The target was L-fuculose phosphate aldolase from uncultured Agathobaculum sp., possibly a single domain of it.

Target sequence: MKEDDLIVFNAKGERIEGTLRESVDTVALQYIFNELPEVNAIIHTHQPYATAAGLIGDTFPAALTTLANVTLGAINVAPYCSAASLDMGVQSVKYLGGKRAVILKHHGVIAVGGNLKEALYAAIYMEEAAKAYLAAKAAGDVAIMTDEQTRDAVEIHRTYGQGH

Starting minibinder: GRAILMVKKPPKKVDDKLVDDLVDIMFAGMSPFSKITSKRLRKVLKKSLEKGEPPFIEVSDENF

The predicted pose of the binder on its target:
């Protein structure tokens, strides 16, 4: 892998390492920060199982308490938009729905958090939940948590994880 | 594809698990030929996060 495959910017959007240039991805993610002031970290990934969950539906449902706990419920799938475009940021804001992640159809994942660990854990646990969901889906009908069970899982996490 | 980390507010504590987990998810689904970049990404992530200057970090496998 070449040196120019690693680009580092500071919080002001100034390039610290690598070749200085405006990135279209920077514009899209900055849009998310601007529209959601409670968000302080964004991670965009190509995690294959979470991405796959978005190929089989427009919602990645809350089938596991760990998904509900960490991402705050079922995950929406945003419609296809061109990668590295402002529209990616617009669709992410629209489809996050107050959750900590959104799947970009045919593309990947946007995970967000009020701090870096929240965004990171949303990405990690969404991928693990997707593995289980896809395995269950391949075997038959998947039991989905009720709205009440989902709310209970979210509330227990909030109470238990007082230091978020 | 491209994996991106953008942090507006730096974490108060940076430990090896945080950095290792970030490296793992940023390279998930990317080219297996990115070992050198993975080691470099780890170093850059740790340094940038420890300085308290929150980074925008982009990793691409388009040039392997």
């Amino acid at each position: 892998m070449k040196e120019d495959d690693l680009i580092v910017f500071n919080a002001k959007g100034e390039r610290i390492e690598g070749t200085l240039r405006e990135s279209v991805d920077t514009v899209a993610l900055q849009y998310i920060f601007n529209e959601l002031p409670e968000v302080n970290a964004i991670i965009h990934t190509h995690q294959p199982y979470a991405t796959a969950a978005g190929l089989i539906g427009d919602t990645f449902p809350a089938a596991l308490t760990t998904l509900a706990n960490v991402t705050l419920g079922a995950i929406n799938v945003a419609p296809y938009c061109s990668a590295a475009s402002l529209d990616m940021g617009v669709q992410s804001v629209k489809y996050l729905g107050g959750k900590r992640a959104v799947i970009l159809k045919h593309h990947g994942v946007i995970a967000v958090g009020g701090n870096l660990k929240e965004a990171l854990y949303a990405a990690i646990y969404m991928e693990e939940a997707a593995k289980a969901y896809l395995a269950a889906k391949a075997a038959g009908d998947v039991a989905i948590m009720t709205d009440e069970q989902t709310r209970d899982a979210v509330e227990i996490h909030r109470t238990y994880g007082q230091g978020h | 594809g491209r994996a991106i980390l953008m942090v507006k507010k730096p974490p108060k504590k940076v430990d090896d698990k945080l950095v290792d987990d970030l490296v793992d998810i940023m390279f998930a689904g990317m080219s297996p030929f990115s070992k050198i970049t993975s080691k470099r990404l780890r170093k850059v992530l740790k340094k940038s996060l420890e300085k308290g200057e929150p980074p925008f970090i982009e990793v691409s496998d388009e040039n392997f």

All structures and effects on binding here were computed predictions, and none was measured.

The first step was M6I+I25M+F33W+E53D on the binder, and the model said it weakened the interface. In the binder's first strand, I6 kept methionine's contacts with target L29 and F33 but no longer reached Q30. In the first helix, M25 lost isoleucine's contact with target T45. The two loop swaps made little or no contact, and the pose shifted. The lost packing may have mattered, but no swap was isolated, and the starting design remained the template.

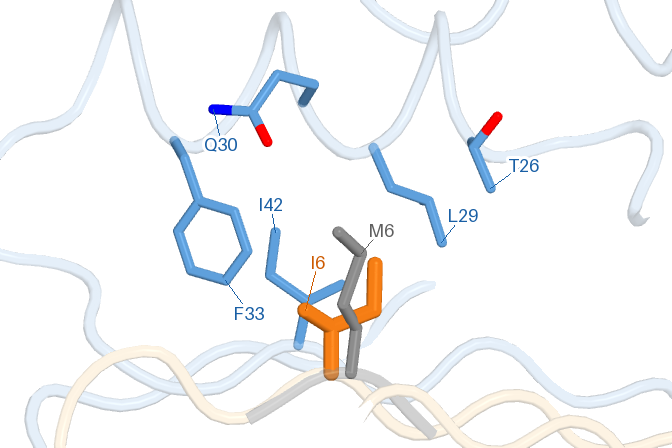
M6I near target T26, L29, Q30, F33 and I42, with the old side chain gray, the new one orange and target residues blue. In every panel, a dashed line is a polar contact in that particular model; the text follows the consensus of the predictions, so the two can differ.

With E62S in place, predicted binding stayed about level. This loop glutamate near the binder's C-terminus had no steady contact, and serine only grazed target K2 and D5. The template was unchanged.

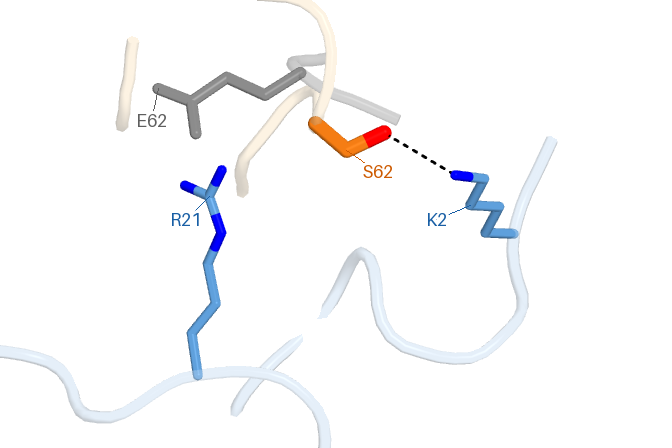
E62S with target K2 and R21.

L22F came out far worse than the template in the prediction. Binder L22, in the first helix, had rested against target L116 and L120, and with phenylalanine the model could not place the binder confidently. A rigid ring was probably too bulky where leucine fitted, and the swap was dropped.

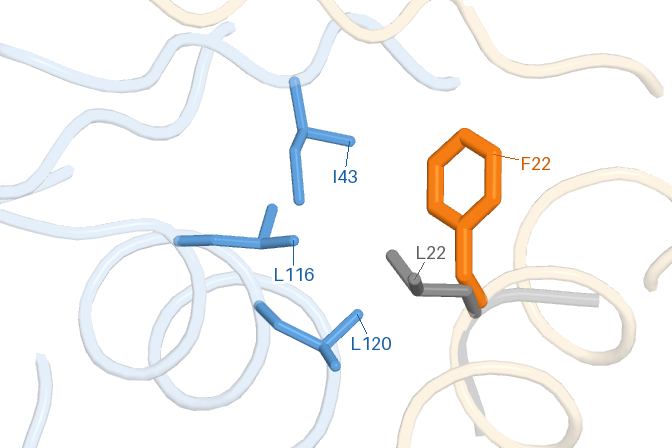
L22F with target I43, L116 and L120.

Under L22W, the modelled interface also became far weaker, again without a reliable pose. Tryptophan is hydrophobic but larger still, which supported the idea that size and shape mattered beside target L116 and L120. Leucine stayed.

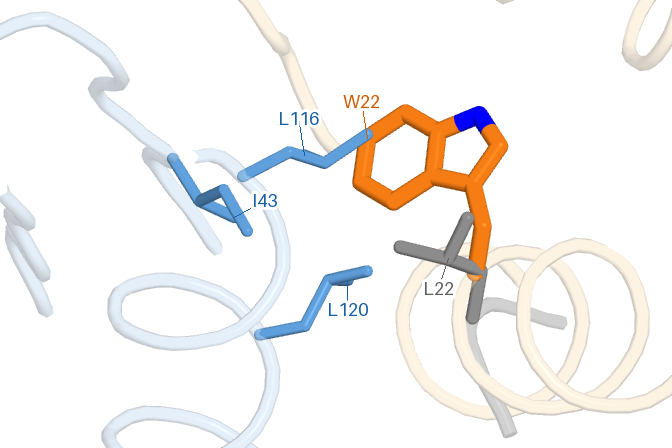
L22W with target I43, L116 and L120.

The model said P54I left the interface about as strong as before. The binder's loop proline had touched target A11 and formed a backbone hydrogen bond with it, while isoleucine made no steady contact. That attachment appeared dispensable, but the swap offered no gain and was not kept.

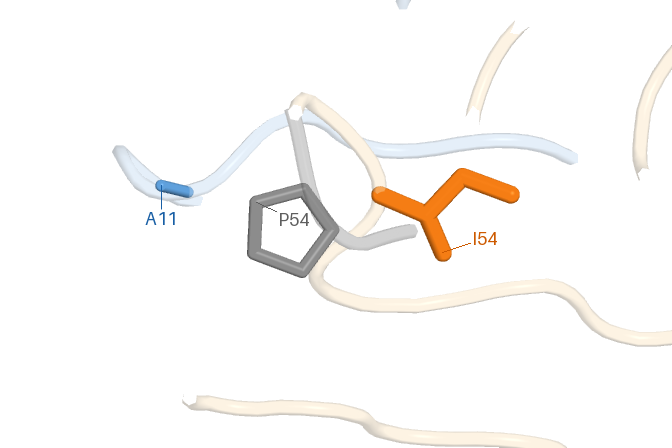
P54I with target A11.

With A3T+L5V+K9R+P55S in place, predicted binding fell sharply. In the binder's first strand, V5 still touched target I43, and T3, like alanine, only brushed the target. Just beyond, R9 added a backbone hydrogen bond to target N40, while S55 in the second strand made little contact. The pose shifted, and binder R40 lost its packing on target L6 and its salt bridge to E17. No single swap could be blamed, and all were discarded.

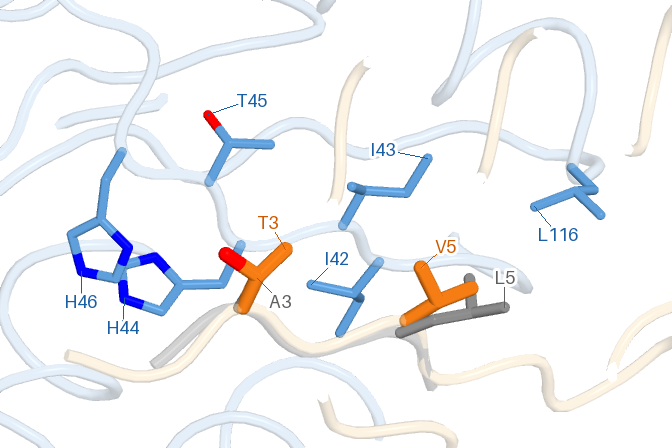
L5V and A3T with target I42, I43, H44, T45, H46 and L116.

For L5F+P54K+E58K+V59H, the prediction was far worse than for the template. Binder F5 and K54 still touched target I43 and A11, respectively, though position 54 lost its backbone bond. In the second strand, K58 removed a like-charge pairing with target D25 but lost the backbone hydrogen bond to I7, and H59 lay against target M1. Disrupted strand pairing may have outweighed any relief of repulsion. The set was dropped.

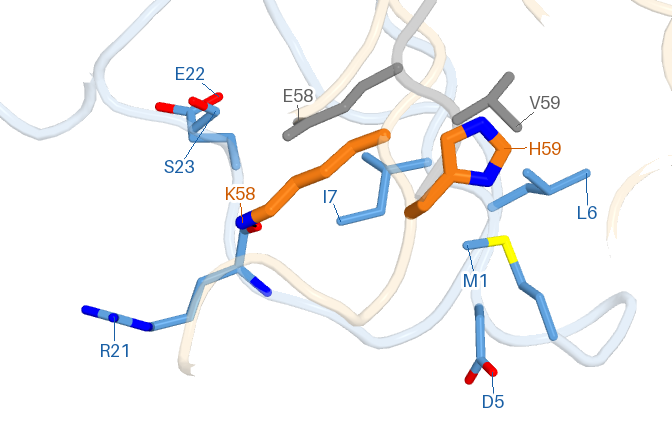
E58K and V59H with target M1, D5, L6, I7, R21, E22 and S23.

Under L18Q+L22Q+V44I+V59I, the computed interface became far weaker, and no dependable pose emerged. Both binder leucines had covered target L116 from the first helix. V44, in the second helix, had met target L6 and V8, while V59 had made little contact. Placing polar glutamines against a hydrophobic patch was the likeliest cause, though it was not tested separately. The template stood.

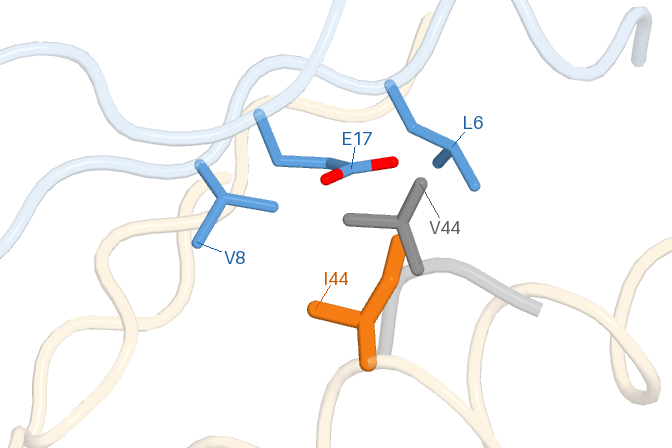
V44I with target L6, V8 and E17.

The model said V7K+D21A+I25L+T37S greatly weakened the interface. Binder V7 had packed against target L116, but lysine instead took up the contacts with target F33, V39 and N40 that had belonged to binder K8. Binder A3 also gained a backbone bond to target H44, suggesting that the strand had slipped by one residue, perhaps to keep the new charge out of a hydrophobic site. In the helix, A21 and L25 both lost target I124, while S37 in a loop only grazed target D4. None was retained.

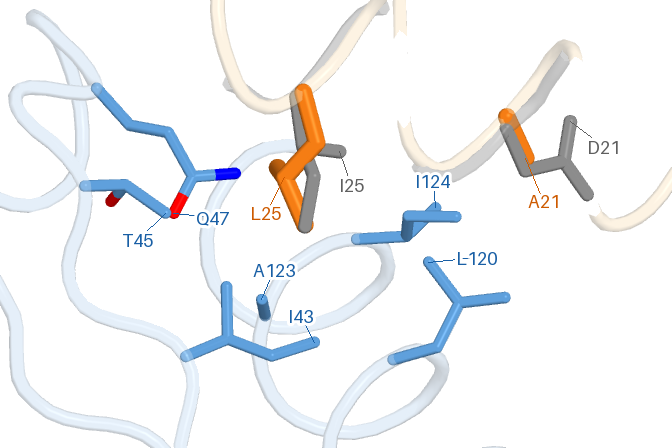
I25L and D21A with target I43, T45, Q47, L120, A123 and I124.

With G1S+I4A+F27M+E62S in place, predicted binding rose, and this design became the template. Binder S1 formed hydrogen bonds to target D25 and H46, where glycine had hardly made contact. A4 gave up isoleucine's packing on target L29 and H44 but kept the backbone bond to H44. S62 now hydrogen-bonded to target D5, and M27, like phenylalanine, had no steady contact. Small hydroxyl side chains plausibly suited the aspartates near both ends of the binder. E62S alone had changed little, however, so the credit belonged to the set.

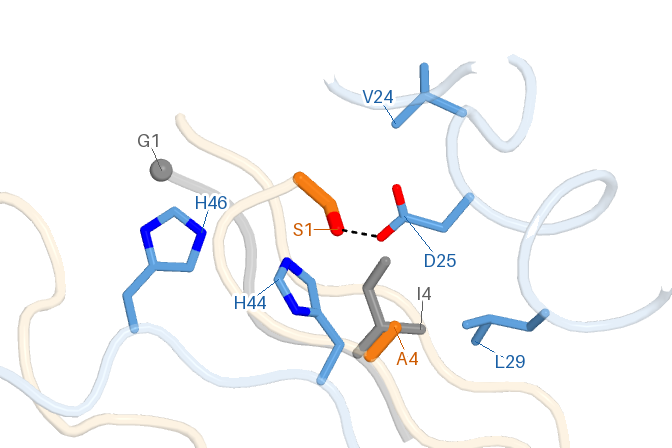
I4A and G1S with target V24, D25, L29, H44 and H46.

D21E was predicted to be roughly equivalent to the new template. The longer acid in the binder's first helix touched target L120 and I124 just as aspartate had, and it was not adopted.

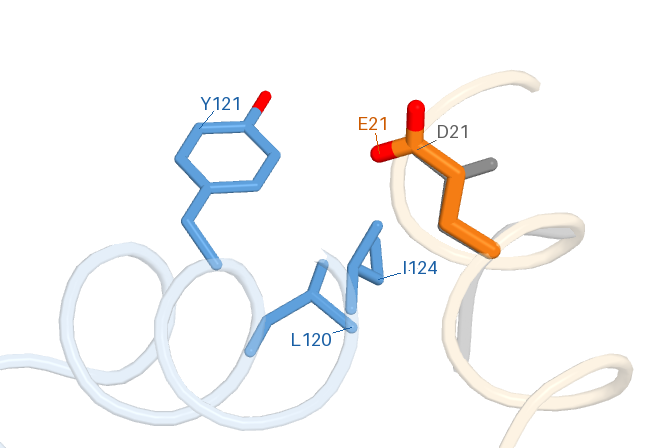
D21E with target L120, Y121 and I124.

Under D21A, the modelled interface became neither clearly stronger nor weaker. Binder A21 kept target L120 and lost I124, so the acid seemed unnecessary. This also made D21A an unlikely cause of the large drop in the earlier step that included it. The template kept aspartate.

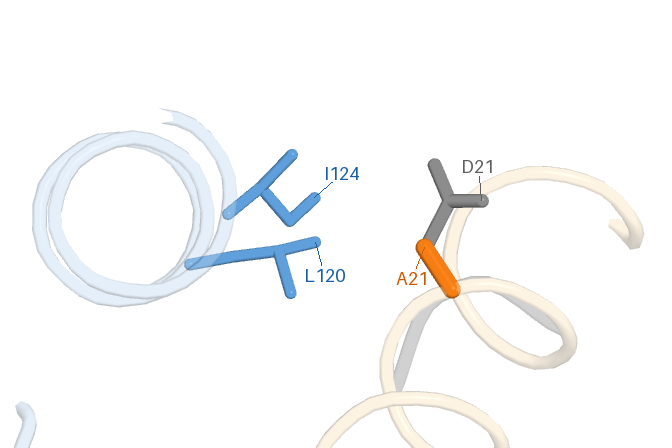
D21A with target L120 and I124.

The model said F33Y left the interface essentially intact. Neither ring in this binder loop made steady contact with the target, so the added hydroxyl apparently had nothing to engage. It was not carried forward.

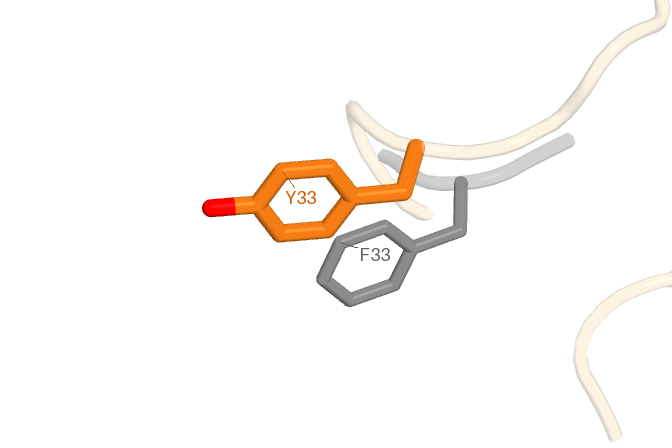
F33Y, with no target residue close enough to be drawn.

With P55V in place, predicted binding rose, and the variant became the template. Proline in the binder's second strand had only brushed target F9, and valine made no steady contact, so direct packing did not explain the gain. Valine favors strands and restores the backbone NH that proline lacks, which may have steadied this segment. The binder's N-terminus also rearranged, with S1 losing its hydrogen bonds and R2 forming backbone bonds to target H44 and H46.

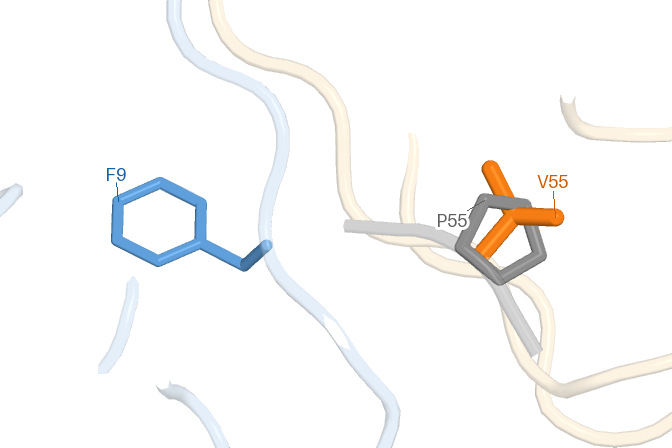
P55V with target F9.

P11Y+L22W+K35N+F56W fared far worse than the template in the prediction. Binder Y11, in a loop, lost proline's contact with target L116, and W22 also lost L116 while keeping L120. N35 added loop contacts with target E3 and D4, and W56 kept its strand pairing with target F9 while trading S23 for G13. L22W had been damaging alone, which made it the main suspect. All were dropped.

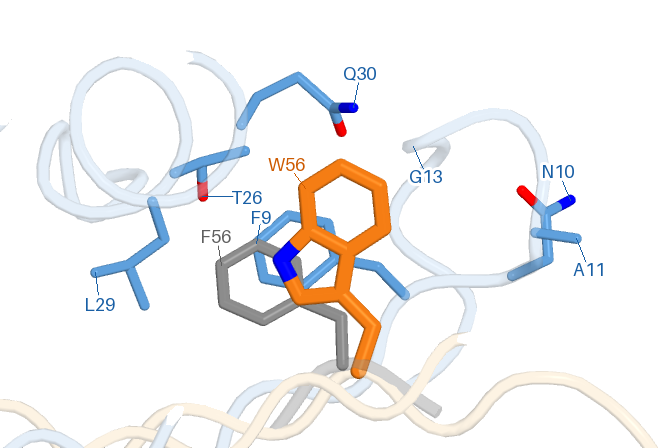
F56W with target F9, N10, A11, G13, T26, L29 and Q30.

Under K35I, the computed interface held about the same strength. Isoleucine in this binder loop kept lysine's backbone hydrogen bond to target D5 and added packing on K2, E3 and D4. Those charged residues probably offered little to a hydrophobic side chain, and the template kept lysine.

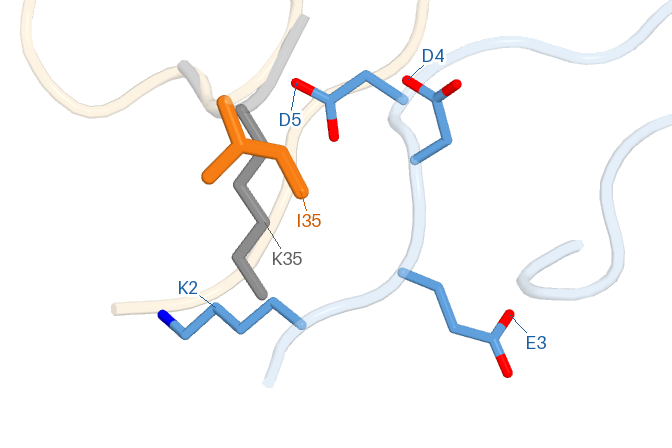
K35I with target K2, E3, D4 and D5.

The model said R2T made little difference to the interface. Threonine in the binder's first strand preserved the backbone bonds to target H44 and H46 and added a contact with V24. The main chain seemed to do the work at this position, and the swap was not kept.

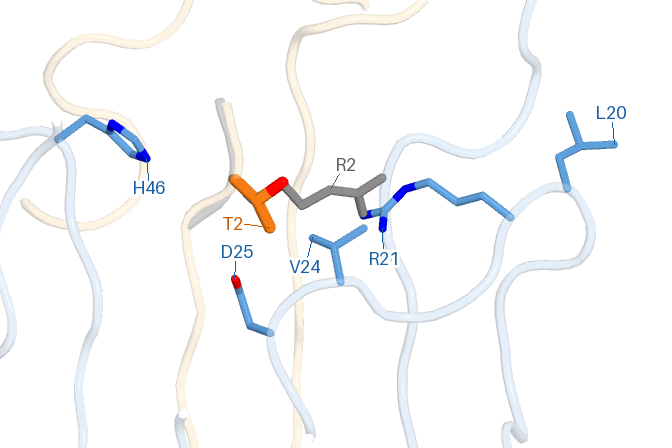
R2T with target L20, R21, V24, D25 and H46.

The best design overall carried G1S+I4A+F27M+P55V+E62S. It was predicted to be far better than the start, with a confidently modelled interface.

Final sequence: SRAALMVKKPPKKVDDKLVDDLVDIMMAGMSPFSKITSKRLRKVLKKSLEKGEPVFIEVSDSNF

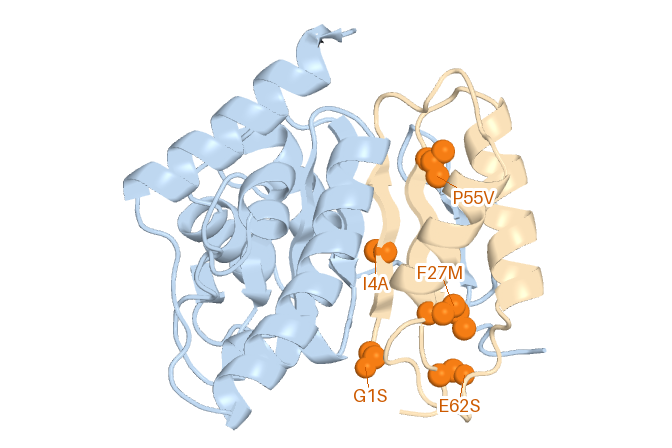
The final complex, with the target pale blue, the binder pale orange and the side chains that differ from the start as orange spheres.

The predictions favored a binder that paired its backbone with two target strands. Binder A4, M6 and K8 bonded to target H44, I42 and N40, while binder F56, E58 and S60 bonded to target F9, I7 and D5. Valine was preferred to proline at binder position 55, and small polar ends with alanine at position 4 were favored as part of a set.

Hydrophobic side chains covered the rest. Binder V7, P11, L18, L22 and L49 gathered around target L116, binder I25 met target I43 and L120, and binder M6 lay against target L29 and F33. The clearest requirement was at binder position 22, where leucine was far better than either aromatic tried. Evidence from combined swaps also argued against a charge at position 7, polar residues at 18 and 22, and changes that disturbed strand pairing. Binder positions 2, 21, 33, 35 and 54 tolerated the single swaps tried, with no predicted gain.